# Binding a SinR family protein from Acinetobacter

Target, an Acinetobacter SinR family protein: MSYYTIMFETDDANFGRVEDAIHIVSKGHCQKIAHNFWVVNTIHPDAKKVRDYIKNYLKLDFDDKVFVVAVKEDESPWASWGLDKQVVDWLTSRP

Starting minibinder: MSAQELLSELSRTVMRHGGEMSDEDFERTVQQIEDAGPGNPLIELAIRSVRVLYEAKQAAAAN

In silico complex, binder last:
């Protein structure tokens, strides 16, 4: 079981669907930190799997943004949807 | 404003316009969040996560 933070940006009309997806991916082991910010505890092994689950459940489009960060020590894995290519390239290239 | 409301506003700003947000504004908002919710480990976790995205947005904008 691992902890992840999930930030999202989507239309307000989709807010309830985002909450549903968070509860499903975490099997209820989740806590809302703020309006668009959650922490989850889940069996998914990395941030990419968590992102993919959310993306597929919500059928996110190009206007939606999600950023998932694993909370584990000594790791900085992340996954995103809808962020600008320059941001993703910088995150991927590692300084 | 509550720590949660400040955090929500900060995360939305960073996701939309983080590359245009000055270091001064970012750190001031972080301080406001910490002042509003001192010692809250979930808030501290959230701040670390937003900072990861903020730094990436800043680096991309500086190219």
């Amino acid at each position: 079981m691992s902890y992840y933070t999930i930030m999202f940006e989507t239309d307000d009309a989709n807010f309830g669907r985002v909450e549903d997806a968070i509860h499903i991916v975490s099997k209820g082991h989740c806590q809302k930190i703020a309006h668009n910010f959650w922490v989850v505890n889940t069996i998914h092994p990395d941030a990419k799997k968590v992102r993919d689950y959310i993306k597929n459940y919500l059928k996110l489009d190009f206007d939606d943004k999600v950023f998932v960060v694993a909370v584990k020590e000594d790791e900085s894995p992340w996954a995103s949807w809808g962020l600008d290519k320059q941001v993703v390239d910088w995150l991927t290239s590692r300084p | 404003m509550s720590a949660q409301e400040l955090l929500s506003e900060l995360s939305r700003t960073v996701m939309r316009h983080g590359g245009e947000m000055s270091d001064e504004d970012f750190e001031r908002t972080v301080q406001q969040i910490e002042d509003a919710g001192p010692g809250n480990p979930l808030i501290e976790l959230a701040i670390r996560s937003v900072r990861v995205l903020y730094e990436a947005k800043q680096a991309a904008a500086a190219n």

All structures and changes in binding described here are computed predictions, not measurements.

## The edges of the interface

The first variant changes binder leucine 42 to tyrosine and leucine 45 to alanine, both in helix 3. In the starting design, the initial template, Leu42 touches target Gln31 and Ile33, and Leu45 touches target Thr5 and Val71. Once these substitutions are introduced, the binder is predicted to become weaker. It cannot be placed confidently, so crowding by tyrosine and lost packing at alanine are only possibilities. The template, always the best design so far, stays unchanged.

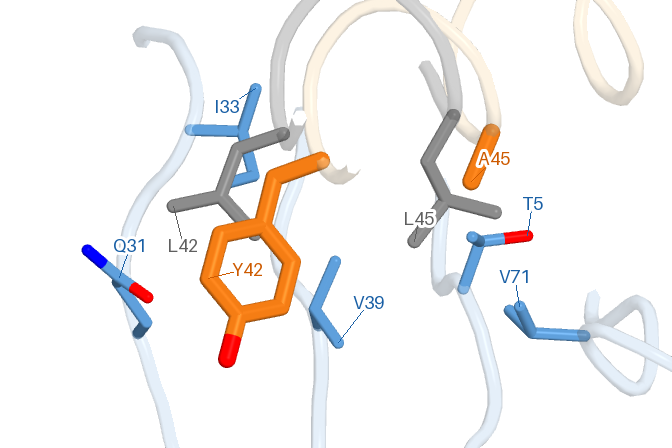
Leucine 42 to tyrosine and leucine 45 to alanine (old side chains gray, new orange), with target Thr5, Gln31, Ile33 and Val71 in blue. Only one of the repeated predictions is pictured each time, with dashes for its possible hydrogen bonds; only those that persist from model to model count as bonds in the text.

Next, glutamine 4 in helix 1 becomes leucine, and leucine 45 becomes methionine. Gln4 only grazes target Ile33 and Ala34, while Leu45 rests on target Thr5 and Val71. The modelled complex holds together less tightly than the template's. No reliable pose emerges, though this and the previous variant suggest that Leu45 may be worth keeping.

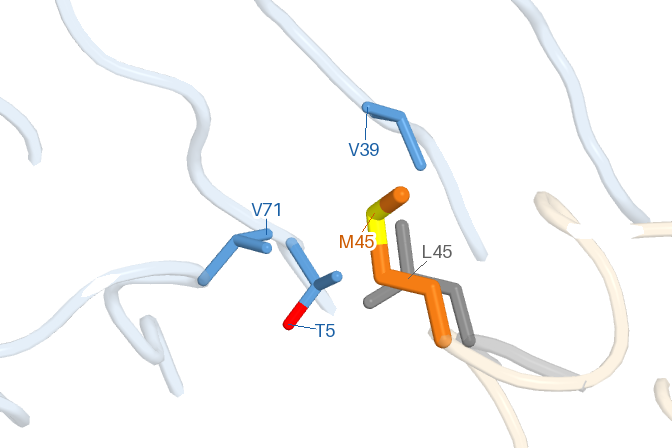
Leucine 45 to methionine, with target Thr5, Val39 and Val71.

Serine 8, hydrogen-bonded to target Asn36, changes to valine, and alanine 59, against target Trp90, changes to isoleucine. Predicted binding is on par with that of the template, which is retained. Val8 trades the hydrogen bond for contact with target His35, and Ile59 still meets target Trp90. Binder Leu7 and Met15 lose touch with target Ala34 and Val66, respectively, so gains and losses may cancel.

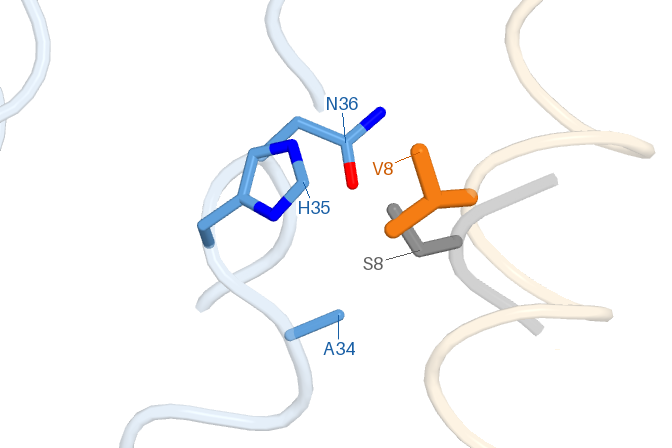
Serine 8 to valine, with target Ala34, His35 and Asn36.

## Around binder position 49

This variant takes leucine 42 to valine and serine 49 to alanine. Leu42 lies against target Gln31 and Ile33; Ser49, in helix 3, hydrogen-bonds to target Thr5 and touches target Phe37. With both in place, computed binding is weaker than for the template. The pose is uncertain, but a shorter side chain at 42 or the missing hydroxyl at 49 could be responsible.

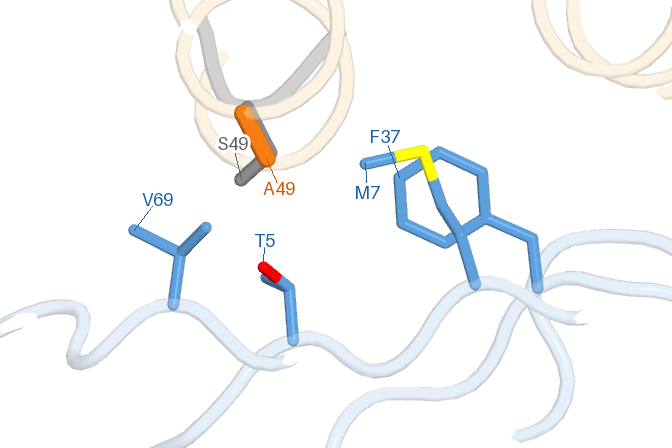
Serine 49 to alanine, with target Thr5, Met7, Phe37 and Val69.

Serine 49, the partner of target Thr5, now becomes methionine, while asparagine 63, a loop residue without lasting target contact, becomes serine. Once these are introduced, the binder is expected to become weaker than the template. It finds no dependable placement. Methionine lacks the hydroxyl and may be too long for this site.

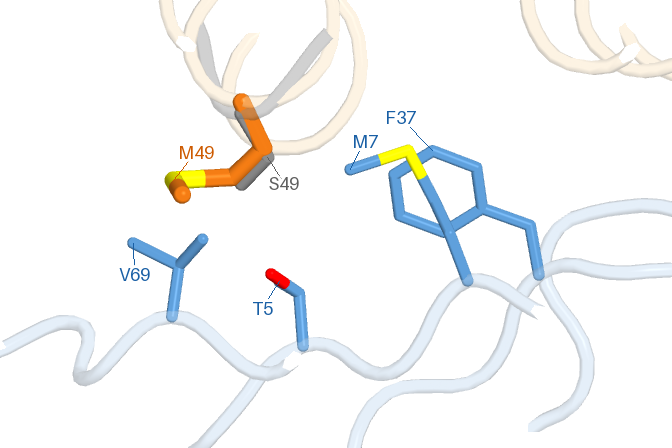
Serine 49 to methionine, overlaid on the template's pose, with target Thr5, Met7, Phe37 and Val69.

## Binder position 15 and the face of helix 3

Methionine 15 changes to phenylalanine, and lysine 57 to histidine. From helix 1, Met15 reaches target Met7, Phe8, Glu9, Lys65 and Val66; Lys57 touches target Val87. This variant is predicted to bind more tightly than the template, and replaces it. Phe15 keeps methionine's contacts and adds target Phe67 and Leu83, while His57 stays on target Val87. The ring probably fills this largely hydrophobic site better, although neither substitution is tested alone.

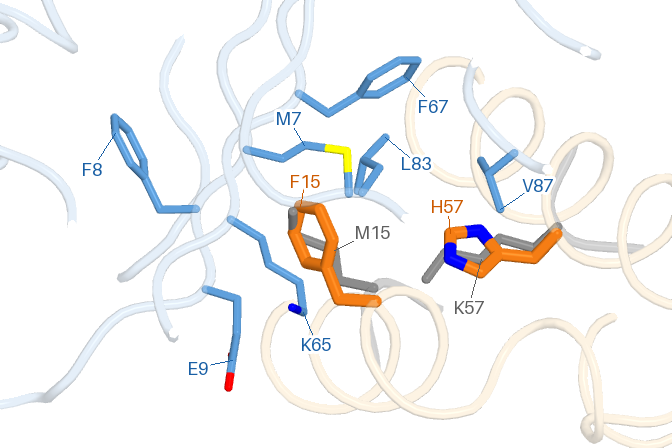
Methionine 15 to phenylalanine and lysine 57 to histidine, with target Met7, Phe67, Leu83 and Val87.

Alanine 46, against target Ile33 and Phe37, becomes tyrosine, and alanine 56, against target Trp90 and Leu91, becomes tryptophan. Modelled binding is far worse than that of the template, and no trustworthy pose results. Where a methyl group already reaches the target, there is probably little room for a ring.

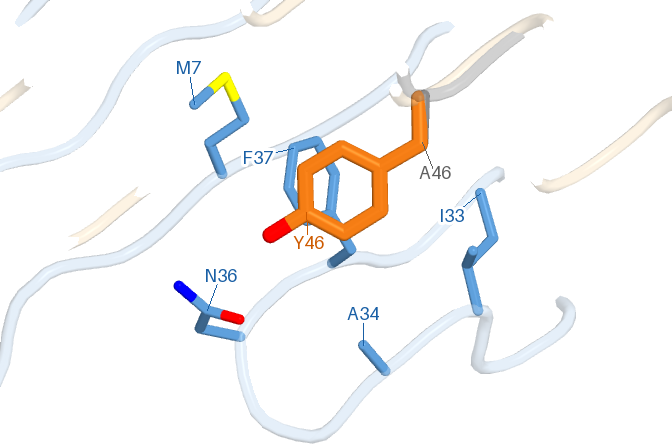
Alanine 46 to tyrosine, overlaid on the template's pose, with target Ile33 and Phe37.

The next variant returns phenylalanine 15 to methionine and changes serine 49 to threonine. Phe15 spans the site from target Met7 to Leu83, and Ser49 bonds to target Thr5. With these in place, predicted binding is weaker than for the template. Thr49 keeps the hydrogen bond and adds target Met7, Phe37 and Phe67, but Met15 loses target Phe67 and Leu83. Losing the ring seems to outweigh anything threonine offers.

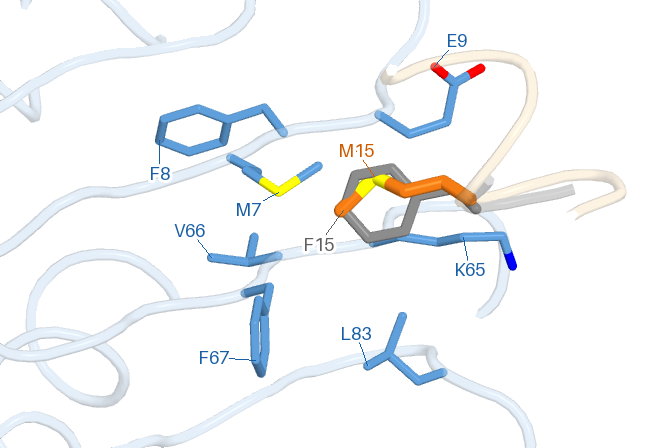
Phenylalanine 15 to methionine, with target Met7, Phe67 and Leu83.

Phenylalanine 15 to methionine is then paired with leucine 7 to methionine, a helix 1 position that touches target Phe37. Once both are introduced, the binder is predicted to become much weaker than the template. Binder Met7 adds contact with target Ala34, while Met15 again falls short of target Phe67 and Leu83. This supports a role for the ring, though the contacts do not explain the larger drop.

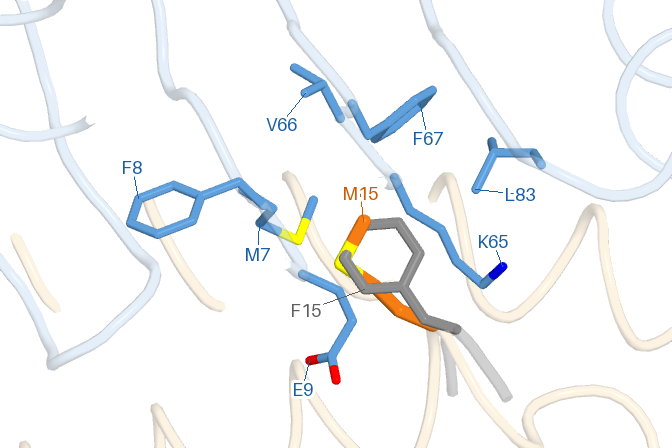
Phenylalanine 15 to methionine, with target Phe8, Val66, Phe67 and Leu83.

## Early helix 1 and the later turns of helix 3

Glutamine 4, which brushes target Ile33 and Ala34, becomes tyrosine, and alanine 59, on target Trp90, becomes phenylalanine. The computed complex is far less tight than the template's. Tyr4 lies against target Ile33 and Phe59 against target Trp90, so the contacts offer no clear reason for the loss.

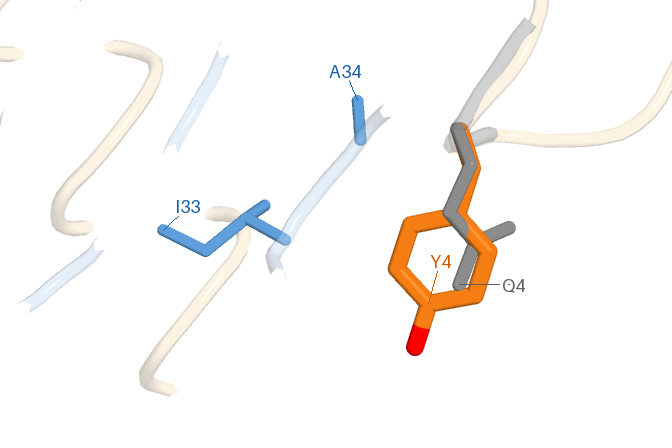
Glutamine 4 to tyrosine, with target Ile33 and Ala34.

Another variant changes glutamine 4 to proline and serine 49 to threonine. Gln4 sits loosely by target Ile33 and Ala34, and Ser49 bonds to target Thr5. Predicted binding is better than that of the template, and both substitutions carry forward. Pro4 rests on target Ala34. Thr49 keeps the hydrogen bond while nestling against target Thr5, Met7, Phe37, Phe67 and Val69. Threonine's extra methyl plausibly fills space, and proline is often tolerated in a helix's first turn, but their contributions cannot be separated.

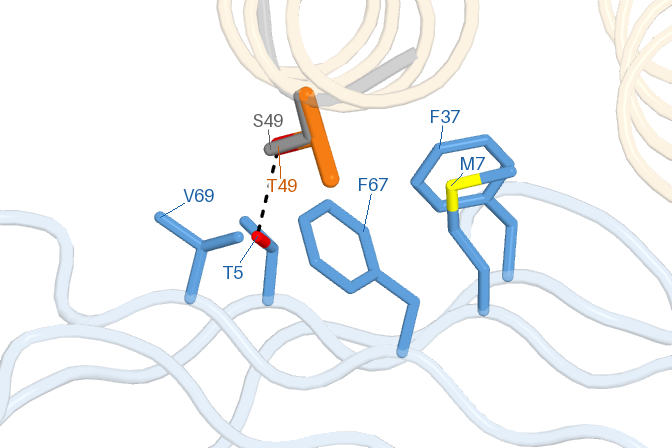
Serine 49 to threonine, with target Thr5, Met7, Phe37, Phe67 and Val69.

Serine 11 changes to glycine, and valine 52 to leucine. Ser11 hydrogen-bonds to target Asn36 and touches target Phe37; Val52 touches target Phe67. With these in place, modelled binding is stronger, and the variant becomes the template. Gly11 makes little contact, whereas Leu52 extends to target Leu91 and Arg94 as well. New hydrogen bonds involving backbone atoms join binder Ser8 to target Asn36 and binder Arg48 to target Val71. Leucine's reach may help, and glycine may let helix 1 settle closer.

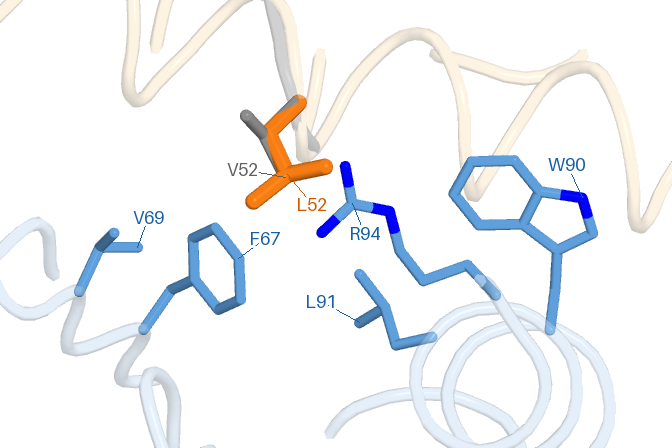
Valine 52 to leucine, with target Phe67, Leu91 and Arg94.

Proline 4, on target Ala34, becomes tryptophan, and serine 8, bonded to target Asn36, becomes valine. Once these are introduced, the binder is expected to become weaker than the template. Trp4 gains no new partner. Val8 touches target Asn36 and keeps the backbone hydrogen bond, but loses the side-chain one. Since Val8 appeared earlier without a net penalty, replacing proline may be the costlier change, though the template has since changed.

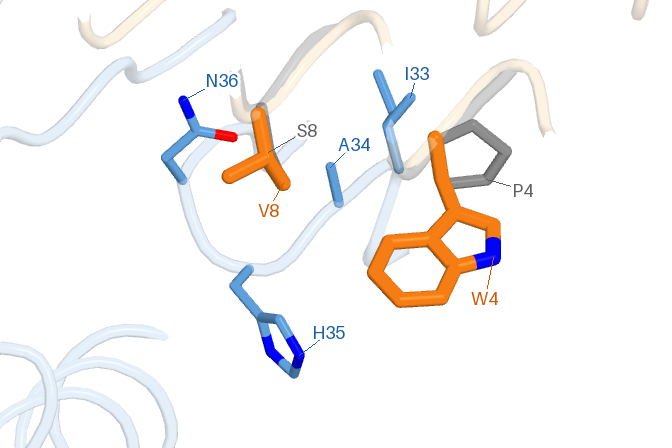
Proline 4 to tryptophan and serine 8 to valine, with target Ala34, His35 and Asn36.

## Nonpolar and charged contacts

Alanine 46 and leucine 53 both change to tryptophan. Ala46 faces target Ile33 and Phe37, and Leu53 meets target Met7, Phe67 and Leu83. The predicted complex is far less tight than the template's, and its geometry is unresolved. Overcrowding is likely, consistent with the earlier variant carrying tyrosine at 46.

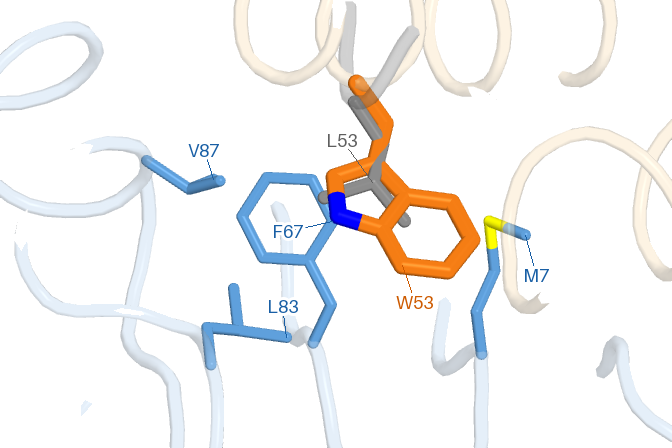
Leucine 53 to tryptophan, with target Met7, Phe67, Leu83 and Val87.

Arginine 16, salt-bridged to target Glu9, becomes lysine, and glutamate 55, against target Trp90, becomes glutamine. Computed binding is on par with that of the template, which stays. Lys16 keeps the salt bridge and Gln55 keeps the packing, probably because each preserves the chemistry its contact needs.

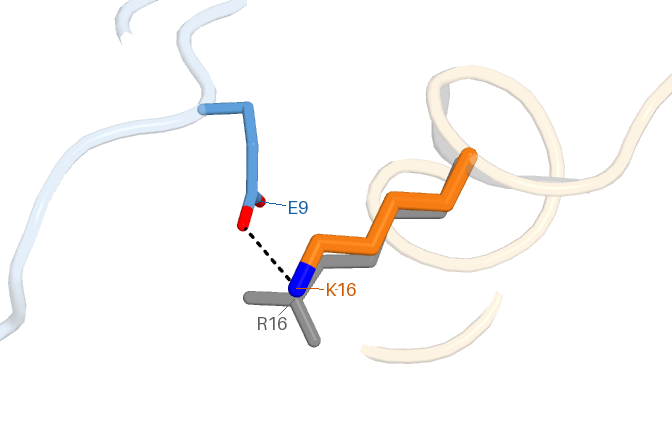
Arginine 16 to lysine, with target Glu9.

Leucine 7, on target Phe37, changes to lysine, and leucine 42, on target Gln31, Ile33 and Val39, changes to aspartate. With these in place, predicted binding is far weaker than for the template. No convincing pose is found. Placing charges against mostly nonpolar surfaces probably costs hydration without a compensating interaction.

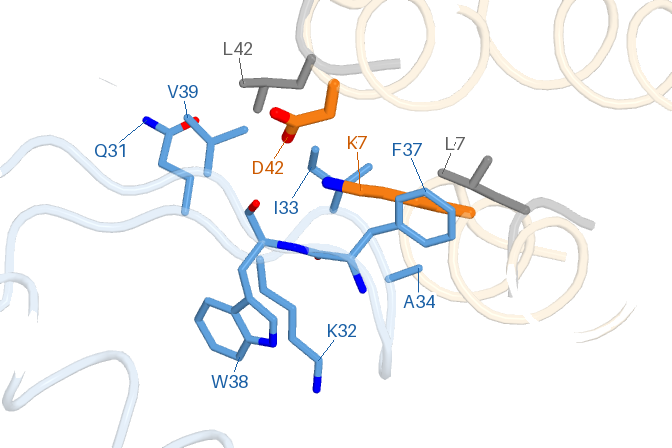
Leucine 7 to lysine and leucine 42 to aspartate, overlaid on the template's pose, with target Gln31, Ile33, Phe37 and Val39.

## The whole interface

The best design carries Pro4, Gly11, Phe15, Thr49, Leu52 and His57. It is predicted to bind far better than the starting design, with a confidently modelled interface.

Final sequence: MSAPELLSELGRTVFRHGGEMSDEDFERTVQQIEDAGPGNPLIELAIRTVRLLYEAHQAAAAN

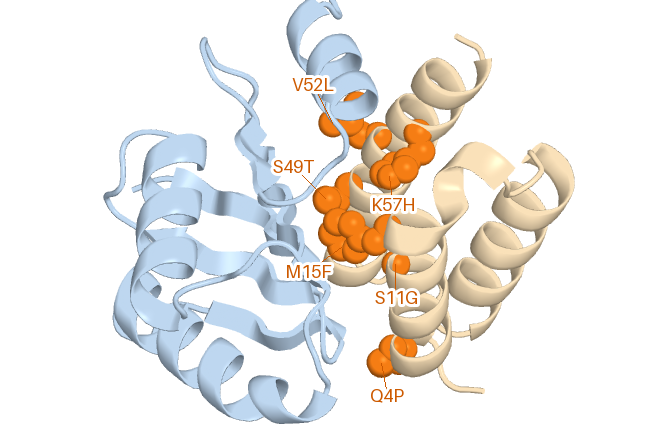
The final complex, with the target pale blue, the binder pale orange and the substituted side chains as orange spheres.

The predictions favor two helices fitted closely to the target's hydrophobic surface around Met7, Phe37 and Phe67. On the binder, they favor phenylalanine at 15 reaching target Phe67 and Leu83, a small hydroxyl-bearing residue at 49 bonding to target Thr5, and leucine at 52 reaching target Leu91. Proline at 4 and glycine at 11 accompany these gains. Because substitutions come in pairs, each individual preference is an inference.

The predictions also favor keeping binder leucines at 7, 42, 45 and 53 and alanines at 46 and 56, with either arginine or lysine at 16 facing target Glu9. They argue against charges at binder positions 7 and 42, against losing the hydroxyl at 49, and against adding bulk indiscriminately: every variant that introduces phenylalanine, tyrosine or tryptophan outside position 15 is predicted to bind worse.